User: My target is a UbiC transcription regulator-associated domain-containing protein from Alphaproteobacteria, possibly just one domain of it, and my starting design is a 63-residue minibinder.

Target: MLGVYAFFRLERIGGGGLPSADVLSVERLPKPADLPQFGGAGEAHRIRRLRRLDGEPAAVEEIWLDVSRAERLKRQDLSESLYLHYRLALGFSIVRAEDHVAVAPAPDWAPLEFRPPPGTVVGFIERIAWAGDGASAEYSRSWFDPGAARYVTRFR

Starting design: MEEQYKKLTPESKRIFDHLVSVLKKMGVSEKIAKEIAQDLVNALKAAKDDDEAYDALYAILGQ

Computed backbone of the complex, before any changes:
Amino acid sequence: MLGVYAFFRLERIGGGGLPSADVLSVERLPKPADLPQFGGAGEAHRIRRLRRLDGEPAAVEEIWLDVSRAERLKRQDLSESLYLHYRLALGFSIVRAEDHVAVAPAPDWAPLEFRPPPGTVVGFIERIAWAGDGASAEYSRSWFDPGAARYVTRFR
Amino acid sequence: MEEQYKKLTPESKRIFDHLVSVLKKMGVSEKIAKEIAQDLVNALKAAKDDDEAYDALYAILGQ
């Protein structure tokens, strides 16, 4: 198969769902002080996405990519499949991730299509991800609608 | 190529079409994108169970 690095997946209630995403915004910003330590630069690209499963909204995502991985990212050039974009367009691979699963209020920036209103307590995942060179490259937050999706992992 | 595509189930066509769209946006030629997408669909069909197939699908499209 193409790889063995599926670190996180959402599934529809009842299972499955073809993943896609709308990239909502991309901005290069100073890293806020309240983020965990990741990467070595003082700035990151903040990428916000609406995650869909079989076309239905399921989550909103906020991804911070350390700017050492790309000097510029533009919304119109960015693939909705970020780890694939990192490998094929930016020349690095995510090889390890650490997820912390919790609950949190839905963010006020979420588009109306993400059905839980701002402040509604939803599923919440924080991730730090490492590139093949051993450096942390990315920190992200995902808010998923527990009425639409589940965070799924299956042990063998 | 076109013959293999026409024989795909509706679900496999959705996966194929989506991956082609994603790859073309990254600058991959349509011909190569379709070859990669057909390889993915063939590999998903050969996966030993649905969980293995979906895990691989999500790794490519859902991250």

How does the design sit on the target?

Expert: Mainly through its second and fourth helices. On helix 2, R14, H18, V22 and M26 run along the target from L18 and S20 to the stretch between S79 and L88. On helix 4, D51 and D55 pair with target R9, while Y54 and Y58 lie against the region from R9 to P19. The binder's terminal Q63 reaches target R49, Y83 and R127.

Every structure and outcome here is a model's prediction, untested by experiment. Each trial is compared with the template, meaning the best design so far.

User: The first trial is V to H at position 22. True or false: this variant is predicted to outperform the template.

Expert: False, it is predicted to underperform. In the template, V22 on helix 2 rests against target E80. With histidine, the binder has no reliable placement, so the larger, more polar ring may fit poorly where the compact valine sits.

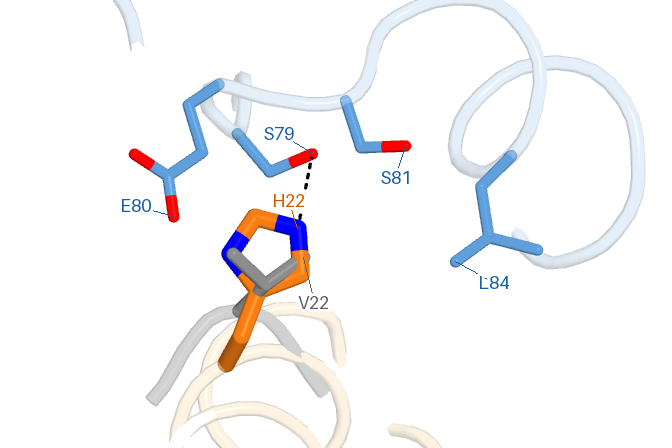
V to H at binder position 22, with the old side chain in gray, the new one in orange, and target S79, E80, S81 and L84 in blue. Each close-up shows one of several predicted models, with close polar atoms joined by dashes; only those that persist from model to model count as bonds in the text.

User: Where does H to N at position 18 stand relative to the template in predicted binding?

Expert: Behind it. H18, a turn earlier on helix 2, lies against target S20, and the asparagine variant's position on the target is uncertain. Asparagine offers less packing surface and is a poorer helix former, and either could matter.

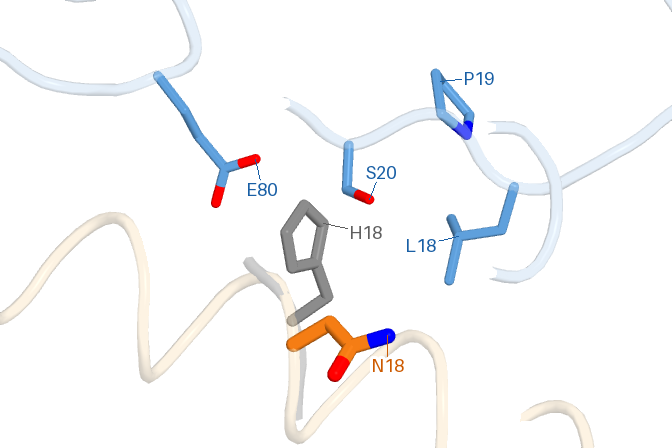
H to N at position 18, laid onto the earlier pose, near target L18, P19, S20 and E80.

User: Describe the change in predicted affinity from M to L at position 26.

Expert: Predicted affinity holds steady. At the end of helix 2, leucine touches the same target residues as methionine: S79, L84, H85 and L88. This partly hydrophobic patch seems to accept either similarly sized side chain. Added contacts elsewhere, such as binder I15 against target L18, bring no net gain, and the template keeps M26.

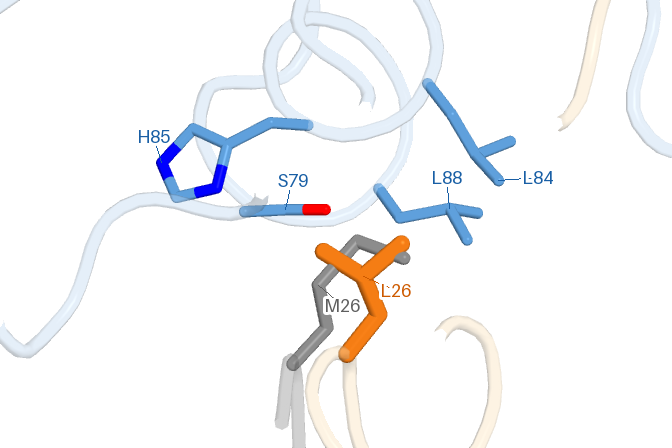
M to L at position 26, beside target S79, L84, H85 and L88.

User: True or false: with Y to L at position 58, the design is predicted to bind less tightly than the template.

Expert: False; predicted binding is roughly equal. Y58 on helix 4 covers target R9, L10 and P19 and hydrogen-bonds to the L10 backbone. Leucine gives up L10, but keeps R9 and P19 and adds L18. That suggests packing can make up for the lost hydrogen bond. The template retains Y58.

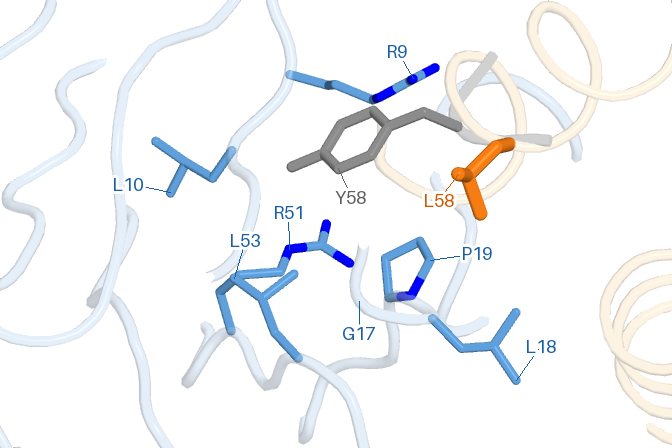
Y to L at position 58, among target R9, L10, L18 and P19.

User: Now L to W at position 44. True or false: it would outperform the template in the predictions.

Expert: False, the two are predicted to tie. Neither side chain at this helix 3 position makes lasting contact with the target, so the extra bulk apparently has nothing to grip. Some hydrogen bonds around binder Y54 and Y58 rearrange without benefit, and L44 stays.

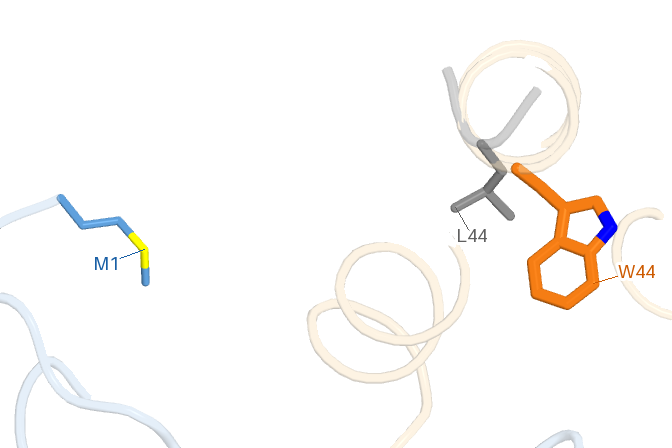
L to W at position 44, with target M1.

User: Where is R to K at position 14 expected to stand against the template?

Expert: Level with it. R14 on helix 2 leans on target L18 and forms a salt bridge with target D54. Lysine keeps the L18 contact but loses the bridge, which implies that this charge pair contributes little. The template is unchanged.

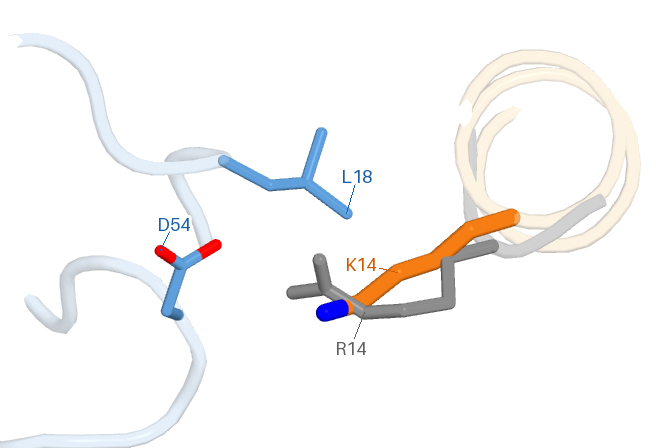
R to K at position 14, near target L18 and D54.

User: What happens to predicted affinity with A to Y at position 59?

Expert: Predicted affinity falls. A59 on helix 4 tucks against target Y5 and A6, whereas the tyrosine variant finds no convincing fit. There is probably too little room for a large ring where the helix comes this close.

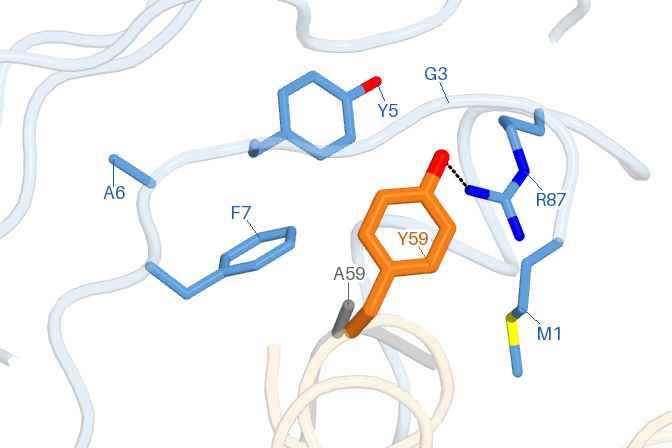
A to Y at position 59, near target Y5, A6, F7 and R87.

User: True or false: I to S at position 15 gives weaker predicted binding than the template.

Expert: True, it is predicted to bind less tightly. I15 on helix 2 only grazes target L18, yet with serine the binding geometry becomes doubtful. So light a contact hardly explains that. The isoleucine may also support the binder's own fold, which a small polar residue would do poorly.

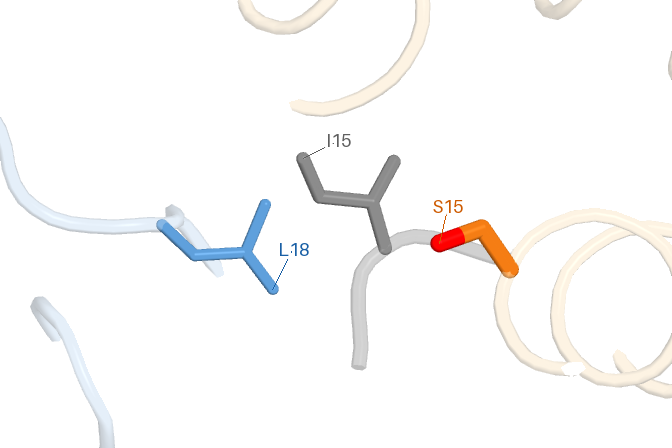
I to S at position 15, beside target L18.

User: Take Y to I at position 58. True or false: this is expected to beat the template.

Expert: False, it is expected to do worse. In place of tyrosine's contacts with target R9, L10 and P19, there is no dependable pose. Since leucine is tolerated here, hydrophobicity alone is evidently not enough. Isoleucine branches next to the backbone, which may suit this helical site less well.

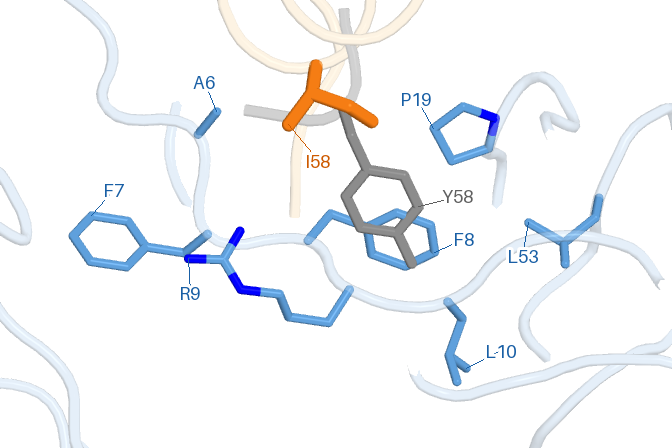
Y to I at position 58, near target F8, R9, L10 and P19.

User: Where does K to Y at position 48 fall relative to the template in the predictions?

Expert: Ahead of it, and this becomes the template. K48, in the loop before helix 4, puts a positive charge near target R156. Tyrosine instead lies against target L2 and hydrogen-bonds to the backbone of L2 and G3. The binder shifts, bringing its E52 against target R156 and drawing its M26 away from target L84 and H85.

Relief of repulsion may help, but the lysine also leaves R156 in the tied variants, so that is unlikely to be the whole explanation.

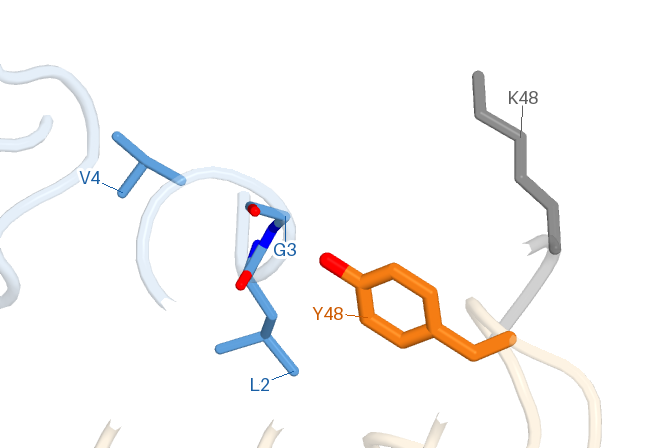
K to Y at position 48, with the old binder laid onto the new pose, near target L2, G3 and V4.

User: Describe the effect on predicted affinity of Q to R at position 63.

Expert: Predicted affinity rises, so R63 joins Y48 in the template. The terminal glutamine hydrogen-bonds to target R127 and the F8 backbone. Arginine trades those bonds for a salt bridge with target E138 and a hydrogen bond to S140, while staying against Y83, and its backbone bonds to that of target L82. Reaching the acidic E138 seems to outweigh having the positive R127 nearby.

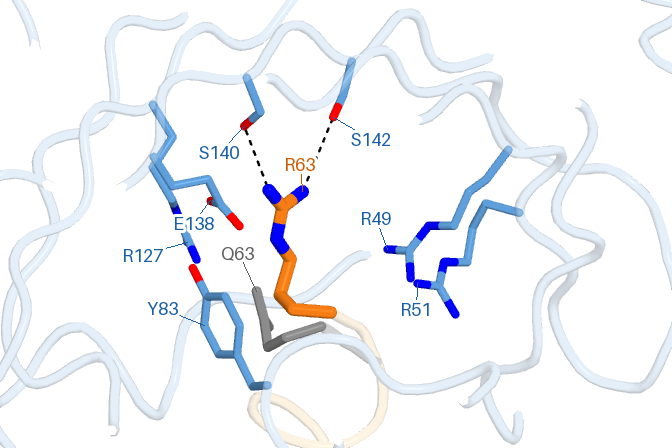
Q to R at position 63, among target R49, Y83, R127, E138 and S140.

User: True or false: R to E at position 63 is predicted to bind less tightly than this template.

Expert: True, predicted binding is weaker, and R63 stays. Glutamate keeps the backbone bonds and the contact with target Y83, and it even forms a salt bridge with R127. However, it loses target E138 and S140. Although the site is rich in arginines, the results with glutamine, arginine and glutamate suggest that these two are the more valuable partners.

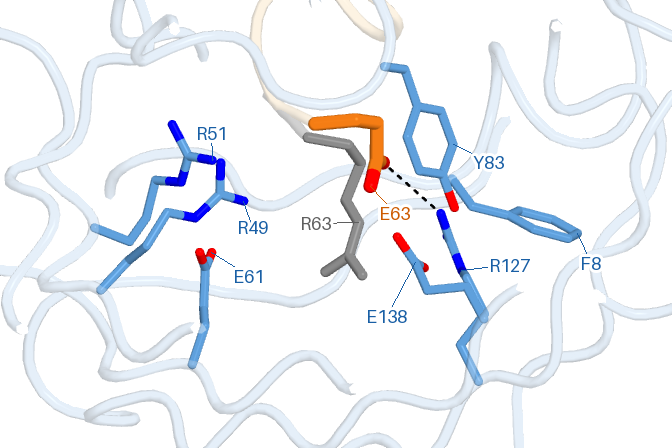
R to E at position 63, among target R49, Y83, R127 and E138.

User: Consider D to G at position 55. True or false: it would outperform the template in predicted binding.

Expert: False, it is predicted to underperform by a wide margin. In the template, D55 on helix 4 forms salt bridges with target R9 and R156. Glycine leaves only a backbone hydrogen bond to R9. Losing the charge pairs probably accounts for much of the drop, though glycine may also loosen the helix.

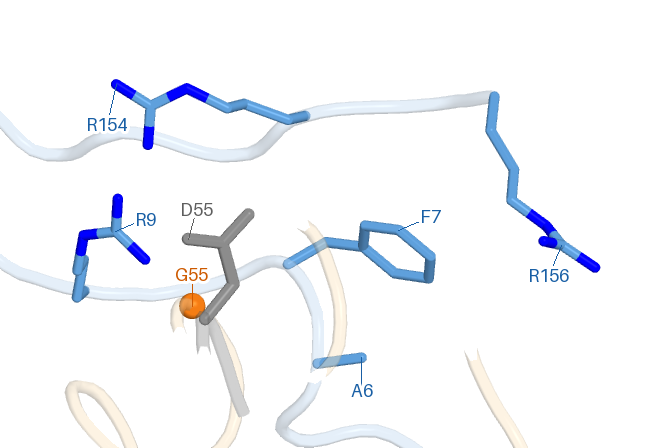
D to G at position 55, near target R9, R154 and R156.

User: Where do the predictions place L to F at position 61 relative to the template?

Expert: Far behind it. L61, at the end of helix 4, sits against target L84, and with phenylalanine no trustworthy complex emerges. Both side chains are hydrophobic, so the likely trouble is the size and rigid shape of the ring.

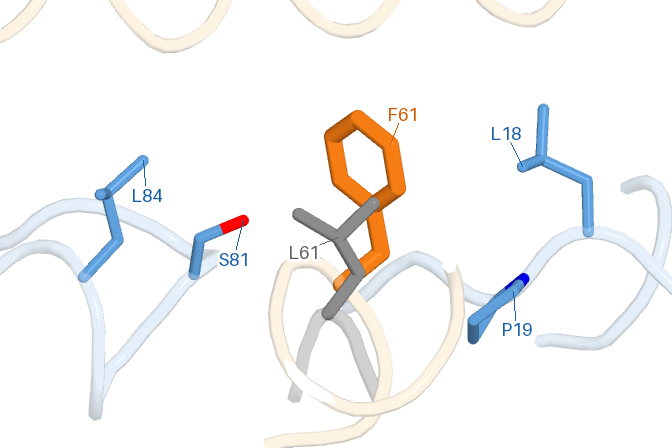
L to F at position 61, near target L18, P19, S81 and L84.

User: How does predicted affinity change with L to V at position 40?

Expert: Predicted affinity falls sharply. L40 on helix 3 merely brushes target L84 and R87, but the valine variant cannot be placed with any assurance. Those contacts don't explain so large an effect. A shorter, branched side chain might disturb the packing between the binder's helices.

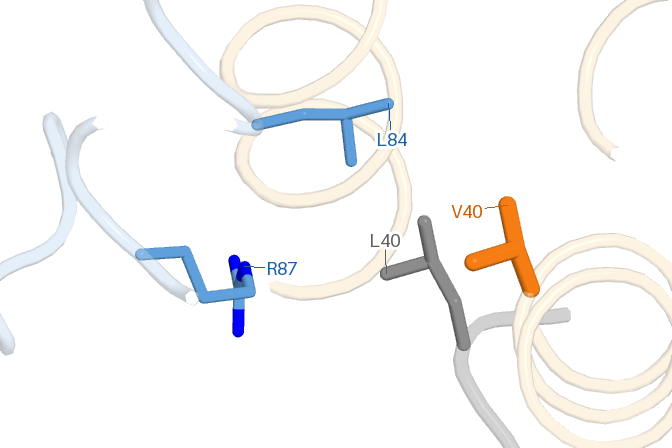
L to V at position 40, laid onto the earlier pose, near target L84 and R87.

User: True or false: Y to Q at position 48 is predicted to bind less tightly than the template.

Expert: False; it is predicted to bind far more tightly, and Q48 enters the template. Tyrosine rests on target L2, while glutamine has no persistent target contact. The binder shifts again: its D51 gains a backbone hydrogen bond to target R9 and packs against R154, although it also nears the like-charged E11. Binder V22 and E52 lose their contacts with target E80 and R156, respectively.

The benefit therefore looks indirect. Both neutral residues improve on lysine, and glutamine may leave helix 4 freer to settle, but the contacts don't account for the size of the gain.

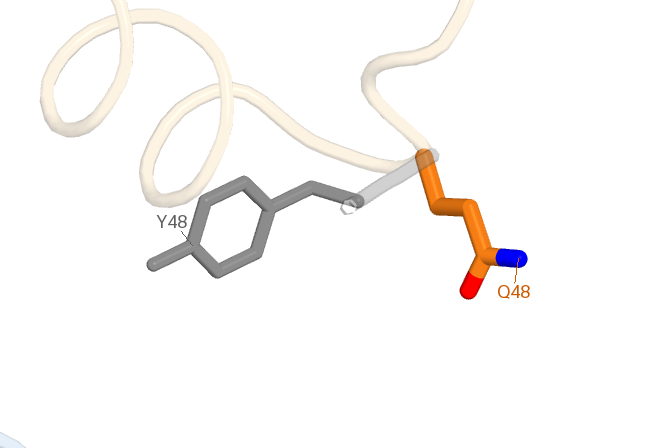
Y to Q at position 48, with the old binder laid onto the new pose and no target residue close enough to be drawn.

User: Next is G to Y at position 62. True or false: it is expected to outperform the template.

Expert: False, it is expected to do much worse, so G62 stays. This glycine in the binder's tail makes only glancing contact with target Y83 and R127. Tyrosine packs against target R9, L10 and R51, but binder R63 loses its hydrogen bond to target S142. Glycine's small size and flexibility may be what lets the neighboring arginine seat properly.

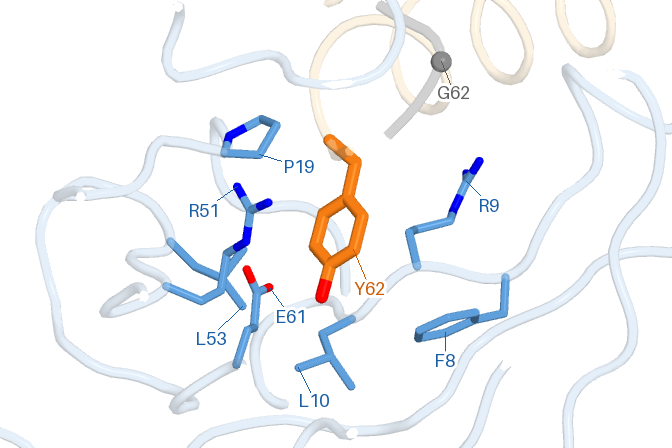
G to Y at position 62, with the old binder laid onto the new pose, near target R9, L10, R51 and E61.

User: Which design comes out best overall?

Expert: The one with K to Q at position 48, reached by way of tyrosine, and Q to R at position 63. It is predicted to bind far better than the start, and its modelled interface is confident.

Final design: MEEQYKKLTPESKRIFDHLVSVLKKMGVSEKIAKEIAQDLVNALKAAQDDDEAYDALYAILGR

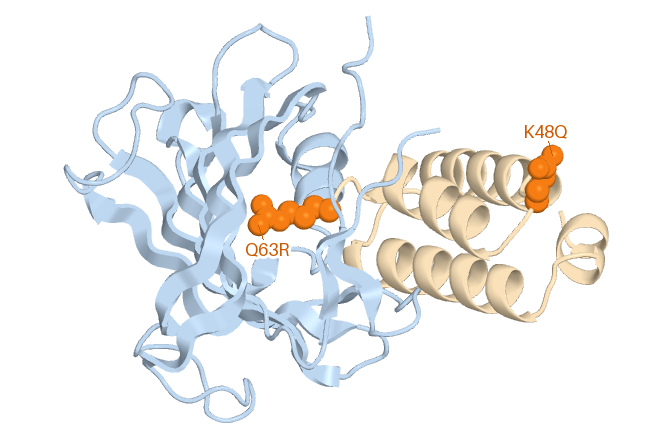
The whole final complex, with the target in pale blue, the binder in pale orange, and the side chains that differ from the start as orange spheres.

User: What does this target want from a binder?

Expert: The predictions favor well-placed charges. Binder D55 pairs with target R9 and R156, and D51, which no trial changes, pairs with R154. At the binder's end, R63 reaches target E61, E138, S140 and S142, and it does better than glutamine or glutamate. At position 48, neutral glutamine is favored even without a contact.

They also favor packing of the right shape. That means methionine or leucine at binder position 26 against target L84, H85 and L88, and tyrosine or leucine at 58 against target R9 and P19. Binder H18 and Y54 add packing around target L18. Lysine can replace arginine at 14, and position 44 tolerates tryptophan.

The edits to avoid are bulky rings at binder positions 22, 59, 61 and 62, isoleucine at 58, asparagine at 18, glycine at 55, and smaller replacements for I15 and L40, which may support the fold. Gaining contacts does not by itself improve predicted binding.